# Reading the interface between an antibody Fv and AbbA

The starting design was an antibody Fv, made of heavy-chain (HC) and light-chain (LC) variable domains, modelled against the antirepressor AbbA from Bacillaceae. It sat across two target helices and the loop joining them. All structures and outcomes here are model predictions, and none was measured experimentally.

Target sequence: MEKTKNDLLLSETEKDLLLEVLISQNYVKELVSCEITDIECGVKKTEEARIKKLNDLFDRIVDAGL

Starting design: VH: QVQLVQSGAEVKKPGASVKVSCKASGYIITDHITNWMRQAPGQGLEWMGWIHKFSGAITYADKFQGRVTFTLDTSISTAYMELSRLRSDDTAVYYCARIDSKEGAFAYWGQGTLVTVSS VL: DVVMTQSPLSLPVTLGQPASISCRSSQSLLYSDGYNLLHWYLQKPGQSPQLLIYLASNRASGVPDRFSGSGSGTDFTLKISRVEAEDVGVYYCMQQIQEPVTFGQGTKLEIK

Folding the sequences together gives this model.
Amino acid sequence: MEKTKNDLLLSETEKDLLLEVLISQNYVKELVSCEITDIECGVKKTEEARIKKLNDLFDRIVDAGL
Amino acid sequence: QVQLVQSGAEVKKPGASVKVSCKASGYIITDHITNWMRQAPGQGLEWMGWIHKFSGAITYADKFQGRVTFTLDTSISTAYMELSRLRSDDTAVYYCARIDSKEGAFAYWGQGTLVTVSS
Amino acid sequence: DVVMTQSPLSLPVTLGQPASISCRSSQSLLYSDGYNLLHWYLQKPGQSPQLLIYLASNRASGVPDRFSGSGSGTDFTLKISRVEAEDVGVYYCMQQIQEPVTFGQGTKLEIK
């Protein structure tokens, strides 16, 4: 049995609120770009599929003006 | 497959500039950071910094700040490193390189570009 | 800056004999995820560096099993169980825990 991290289980309402706060603070673009940069600098490691999803997400954030 | 192909050797005089190209194939160049390293003859490797094309993210190692410029031309999948005010101790082989996201290490290297700075 | 110190700097080895290269860092390379951000490269004569060992102990694709890496924190070792002629070149350790990325001075392996 693997040791799990402390998990925070958010309700759908709480997820919406967290996203709303992140958008209102203009942090979404910066946070996603920091995650990508950490991976691309070799500090964090991830599967190829995840870095692809992060890059796609970043592009969508930029296109939406967030 | 991922491949990095660099421009050919250059001979320059002190005070000139050199621009080395690194053409990427097998991936979208804007999806990854392009790193630059150099190696003076008989010496070890020295990291120069990197460029990633989102929000203009660029890092120059302190030693090269003010003399080096990294750019990308995404239309031809090519990264560039320009070093100005060349000195004889800038004679080196210059490399571009990219990290593999799973290994976290420089898995992909260009073949190197010899830049010779002499009178 | 993280200083990377290799020893020996010159390593003459008889074919078929083992070889061992030490790499020491001025700071711990152990990241919070439990990985040591320490990598080994071989630069064969006239070639660009090639990745041998990543994250201290993992062989890169296509690297023979006679190469192994070990160590944690500040002390790391690359071992070659039986040296072959194709192993000639300069071996570098490299840390990726912080910028600037830094390399050891290199260990030149030669067949004597």

Residues are numbered sequentially along each chain, not by an antibody scheme. HC His32 and Ile33 met target Glu40, while HC Trp50 and Phe54 lay against the helices. CDR-H3 ran along the target's connecting loop, and the LC approached target Val43 and Lys45.

## 1. HC K102A

The CDR-H3 substitution HC K102A was predicted to be neutral and was not kept. Lys102 had formed a salt bridge with target Glu47, whereas alanine made a backbone hydrogen bond with target Thr46. Either the salt bridge contributed little or the backbone contact compensated for it.

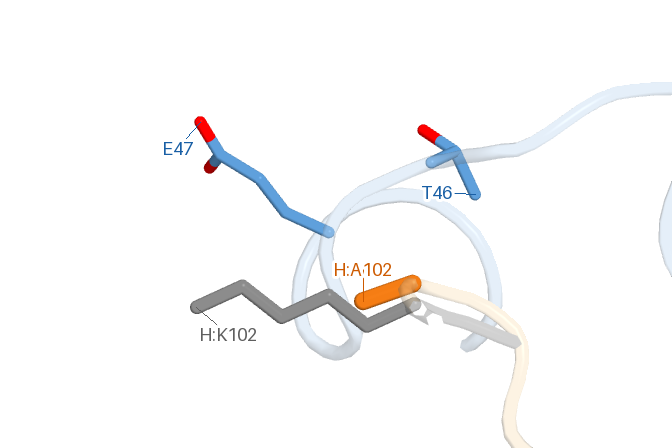
HC K102A near target Thr46 and Glu47, with the old side chain gray, the new one orange and target residues blue. Only one of the repeated predictions is pictured each time, with dashes for its possible hydrogen bonds; the text goes by what most predictions agree on, which may be fewer bonds.

## 2. HC W50V and LC L55Y

Pairing HC W50V with LC L55Y was predicted to impair binding. HC Trp50 in CDR-H2 had covered target Thr37 and Cys41, and LC Leu55 in CDR-L2 had rested against target Lys45. The model could not place this candidate reliably. Valine may have left a gap, or tyrosine may have crowded the lysine.

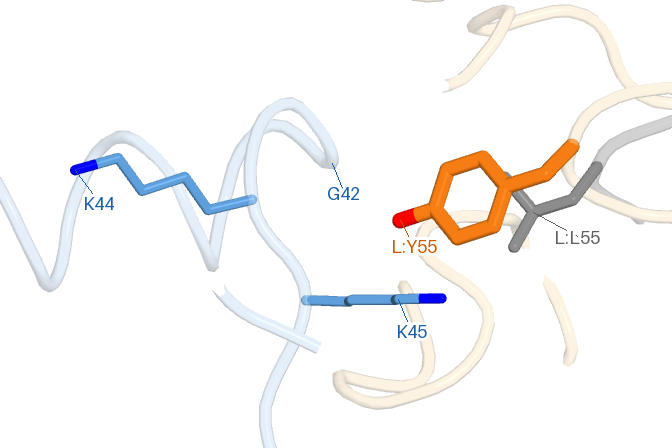
LC L55Y beside target Gly42, Lys44 and Lys45.

## 3. HC D31T and F54N

With HC D31T and F54N, predicted affinity fell. Asp31 in CDR-H1 had hydrogen-bonded through its backbone to target Asn55, and Phe54 in CDR-H2 had touched target Ser33, Ile36 and Phe58. Losing aromatic packing is a possible cause, but no dependable pose emerged and neither substitution was tested alone.

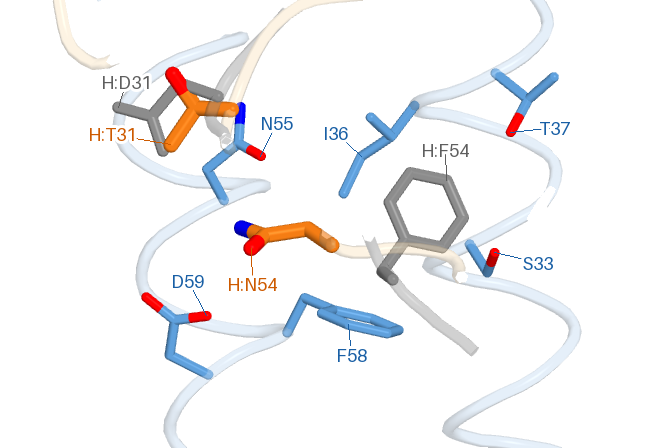
HC F54N and D31T with target Ser33, Ile36, Asn55 and Phe58.

## 4. HC W50S and LC Y31F

The candidate carrying HC W50S and LC Y31F scored below the starting design. Its placement was uncertain. Phenylalanine preserved the CDR-L1 ring that had contacted target Val43, while serine removed the indole that had covered target Thr37 and Cys41. Together with candidate 2, this suggests that HC position 50 needs bulk, although both tests included a second change.

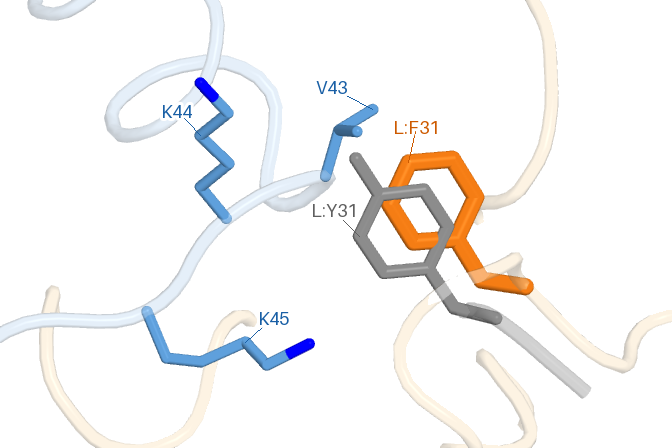
LC Y31F near target Val43, Lys44 and Lys45.

## 5. HC H32Y and LC L37W

HC H32Y with LC L37W made the Fv less likely to bind, by the model. HC His32 in CDR-H1 had hydrogen-bonded to target Glu40, and LC Leu37 in CDR-L1 had leaned on target Val43. Both replacements were larger and may have fitted poorly, but there was no trustworthy pose in which to check.

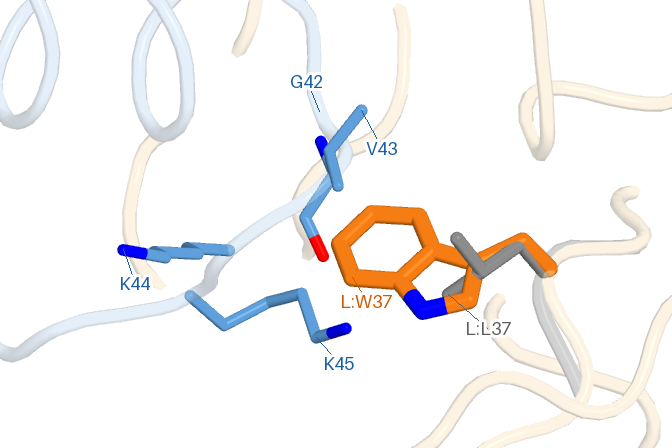
LC L37W laid onto the earlier design's pose, with target Gly42 through Lys45.

## 6. HC D31Y, H32Y and I33A

Changing CDR-H1 with HC D31Y, H32Y and I33A left predicted affinity about the same, so the starting design stayed. Tyr31 added packing against target Lys52 and a hydrogen bond to target Asp56. Tyr32 exchanged target Glu40 for Ile51, while Ala33 still touched Glu40 but lost the backbone hydrogen bond.

Elsewhere, HC His52 took up hydrogen bonding to target Glu40, HC Ile99 reached target Ile39, and HC Lys102 lost its salt bridge. Gains and losses seem to have cancelled.

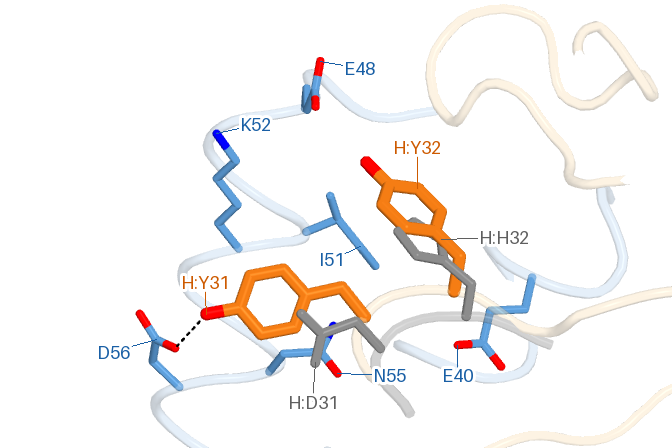
HC D31Y and H32Y among target Glu40, Ile51, Lys52, Asn55 and Asp56.

## 7. HC E103L and G104Y

The CDR-H3 pair HC E103L and G104Y was predicted to be deleterious. Both original residues had only grazed target Lys45, with Gly104 also close to target Gly42. The model found no convincing placement. A lightly contacting glycine can still matter, because it fits tight spaces and allows backbone angles that tyrosine disfavors.

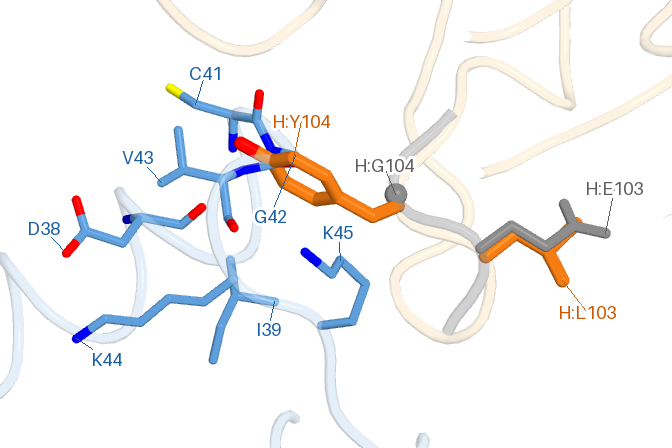
HC G104Y and E103L overlaid on the earlier design's pose, with target Asp38, Ile39 and Cys41 through Lys45.

## 8. LC Y35D

LC Y35D was predicted to improve binding, and this candidate became the best design so far. Tyr35 in CDR-L1 had scarcely reached target Lys45, but aspartate lay against it and formed a salt bridge. Since LC Asp33 already paired with that lysine, the gain probably came from placing a second carboxylate beside its positive charge.

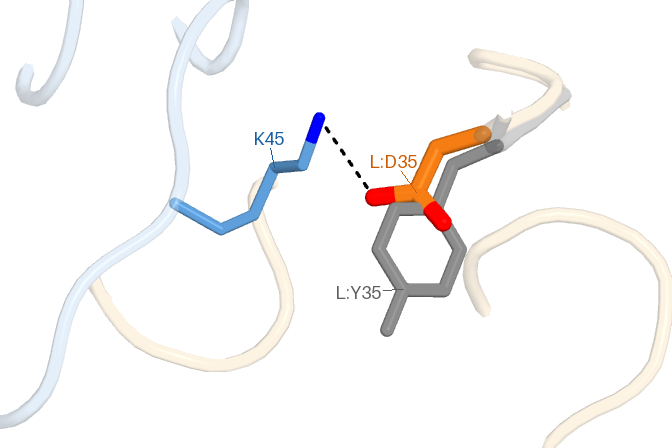
LC Y35D next to target Lys45.

## 9. HC S55L

Adding HC S55L made no appreciable difference to predicted binding, and it was dropped. Ser55 in CDR-H2 had brushed target Ser33 and Thr37, whereas leucine settled against target Ile36 and Phe58. That hydrophobic match looked reasonable, so the contacts do not explain the lack of benefit.

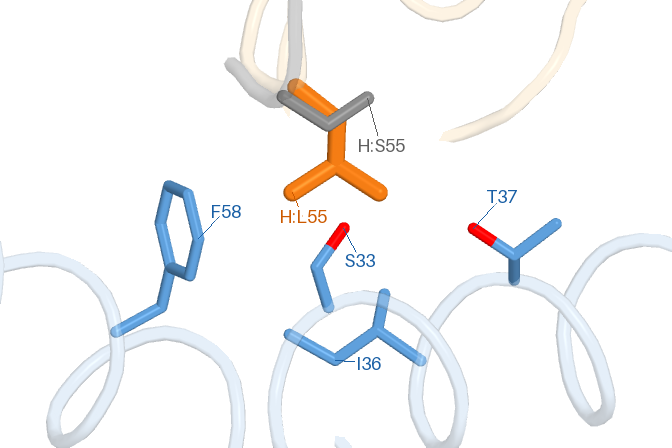
HC S55L with target Ser33, Ile36, Thr37 and Phe58.

## 10. HC D31Y and I33S

HC D31Y combined with I33S scored far below the best design so far. Asp31 had contacted target Asn55, and Ile33 had met target Glu40 through packing and a backbone hydrogen bond. No reliable complex resulted. Polar serine may suit position 33 less than isoleucine or the alanine of candidate 6, though those candidates also differed elsewhere.

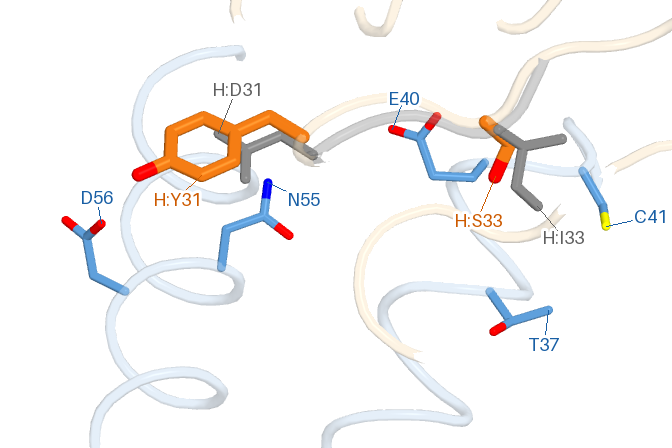
HC D31Y and I33S placed on the earlier design's pose, near target Glu40, Asn55 and Asp56.

## 11. HC G104T and LC L55V

After HC G104T and LC L55V, predicted affinity fell sharply. HC Gly104 had skimmed the target loop, and LC Leu55 had supported target Lys45. The new contacts could not be assigned confidently. Threonine may have crowded CDR-H3, or the shorter valine may have lost the lysine.

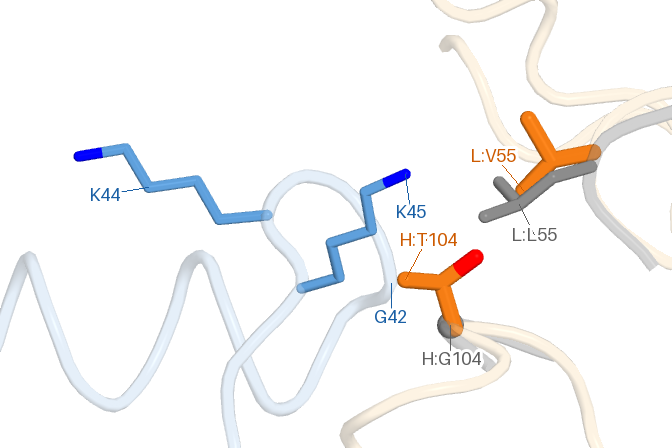
HC G104T and LC L55V around target Gly42, Lys44 and Lys45.

## 12. HC F54N and LC Q96N

HC F54N and LC Q96N were jointly predicted to be beneficial, and both were carried forward with LC Y35D. In the preceding best design, HC Phe54 had lain against target Asn55, Phe58 and Asp59, and asparagine retained only Phe58. LC Asn96 in CDR-L3 preserved the hydrogen bond to the backbone of target Cys41.

HC Ile99 gained contact with that cysteine, but HC Asp31 came near the similarly charged target Asp59. These mixed changes do not clearly explain the gain. They do show that Phe54 was dispensable here, which weakens the aromatic-packing explanation for candidate 3.

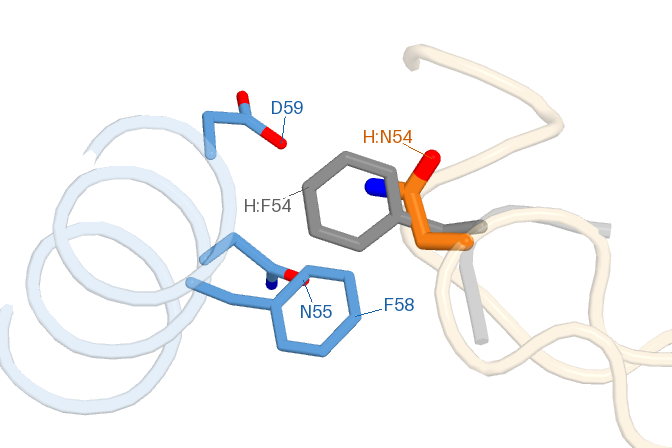
HC F54N beside target Asn55, Phe58 and Asp59.

## 13. HC H32E

On its own, HC H32E was predicted to impair binding severely. His32 had lain against target Glu40 and hydrogen-bonded to it, and with glutamate the model settled on no credible pose. Repulsion between the two carboxylates is a likely cause, consistent with uncharged tyrosine being tolerated in candidate 6.

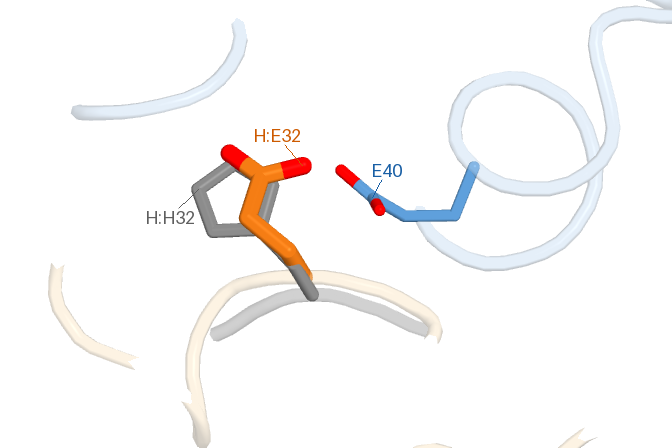
HC H32E superimposed on the earlier design's pose, beside target Glu40.

## 14. HC D31Y, S55T and A57K

With HC D31Y, S55T and A57K, predicted affinity rose, and all three were kept. Tyr31 replaced the like-charge approach to target Asp59 with a hydrogen bond, also bonded to target Asn55 and Asp56, and lay against target Lys52. In CDR-H2, Thr55 fitted against target Ser33, Ile36 and Phe58. Where Ala57 had made no consistent contact, lysine reached target Glu30 with a salt bridge and Ser33 with a hydrogen bond.

HC Asn54 also traded target Phe58 for hydrogen bonds to Asn55 and Asp59, and HC Arg98 paired with target Glu48. A closer match to this acidic surface plausibly helped, but no single substitution can take the credit.

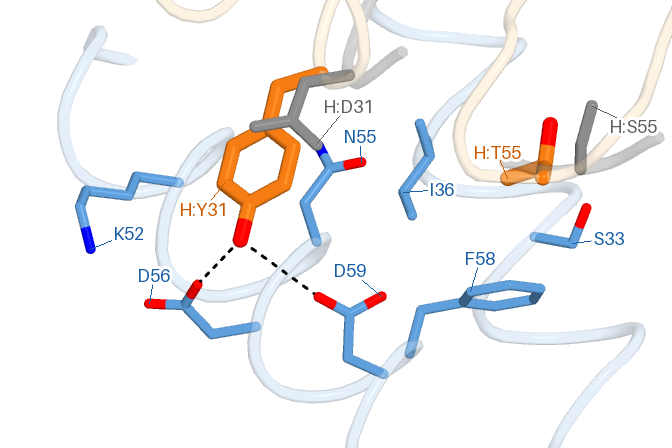
HC D31Y and S55T with target Ser33, Ile36, Lys52, Asn55, Asp56, Phe58 and Asp59.

## 15. HC K57I and LC G34W

HC K57I plus LC G34W made the Fv much less likely to bind, by the model. HC Ile57 lost the bonds to target Glu30 and Ser33 and only brushed Thr37. In CDR-L1, LC Gly34 had been marginally in reach of target Met1, and tryptophan found no lasting partner.

Although LC Leu37 regained target Val43, HC Trp50 lost target Thr37, and HC His52 and Thr55 lost target Ile36. Lys57 may therefore have anchored CDR-H2, though the tryptophan could share responsibility.

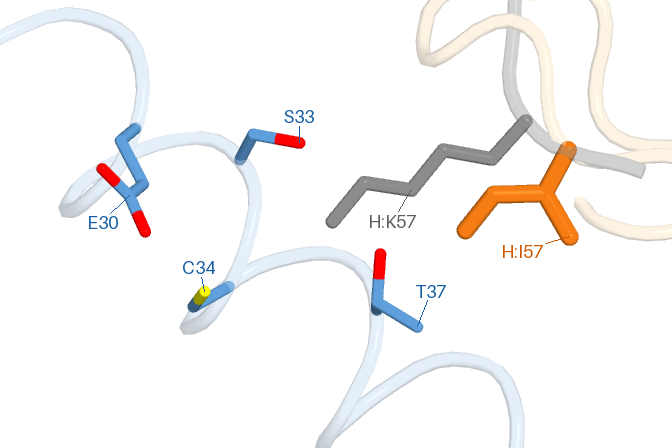
HC K57I near target Glu30, Ser33, Cys34 and Thr37.

## The final design

Candidate 14 was the best overall, carrying HC D31Y, F54N, S55T and A57K with LC Y35D and Q96N. It scored far above the starting design, and its interface was predicted with moderate confidence.

Final sequence: VH: QVQLVQSGAEVKKPGASVKVSCKASGYIITYHITNWMRQAPGQGLEWMGWIHKNTGKITYADKFQGRVTFTLDTSISTAYMELSRLRSDDTAVYYCARIDSKEGAFAYWGQGTLVTVSS VL: DVVMTQSPLSLPVTLGQPASISCRSSQSLLYSDGDNLLHWYLQKPGQSPQLLIYLASNRASGVPDRFSGSGSGTDFTLKISRVEAEDVGVYYCMQNIQEPVTFGQGTKLEIK

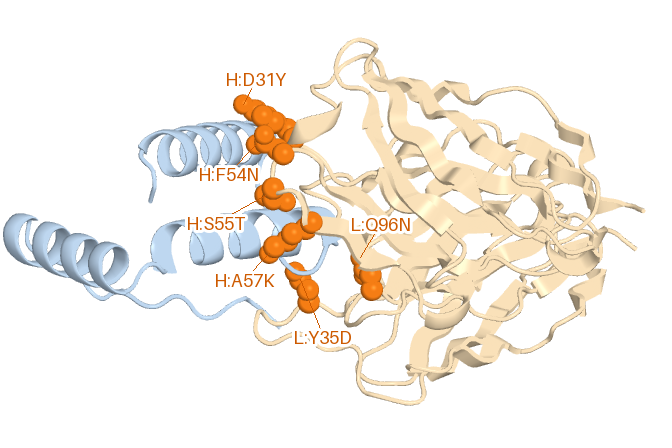
The whole final complex, with the target pale blue, the binder pale orange and side chains that differ from the start as orange spheres.

## What AbbA wants from a binder

Along the acidic helices, the predictions favor hydrogen-bond donors and positive charge. HC His32 and the Ile33 backbone served target Glu40, HC Tyr31 and Asn54 addressed the patch of target Asn55, Asp56 and Asp59, and HC Lys57 and Arg98 paired with target Glu30 and Glu48, respectively. Nonpolar surface completed this face, with bulky HC Trp50 and Ile99 over target Cys41 and compact HC Thr55 against target Ile36 and Phe58.

At the connecting loop, the predictions favor negative charge around target Lys45, supplied by LC Asp33 and Asp35 with LC Leu55 packed alongside. The ring of LC Tyr31 covered target Val43, while HC Ser101, HC Lys102 and LC Asn96 hydrogen-bonded to the target backbone.

The clearest thing to avoid is an acidic side chain at HC position 32. On less direct evidence from paired substitutions, the predictions also disfavor shrinking HC Trp50, enlarging HC Gly104, putting serine at HC position 33, and replacing LC Leu55 or HC Lys57.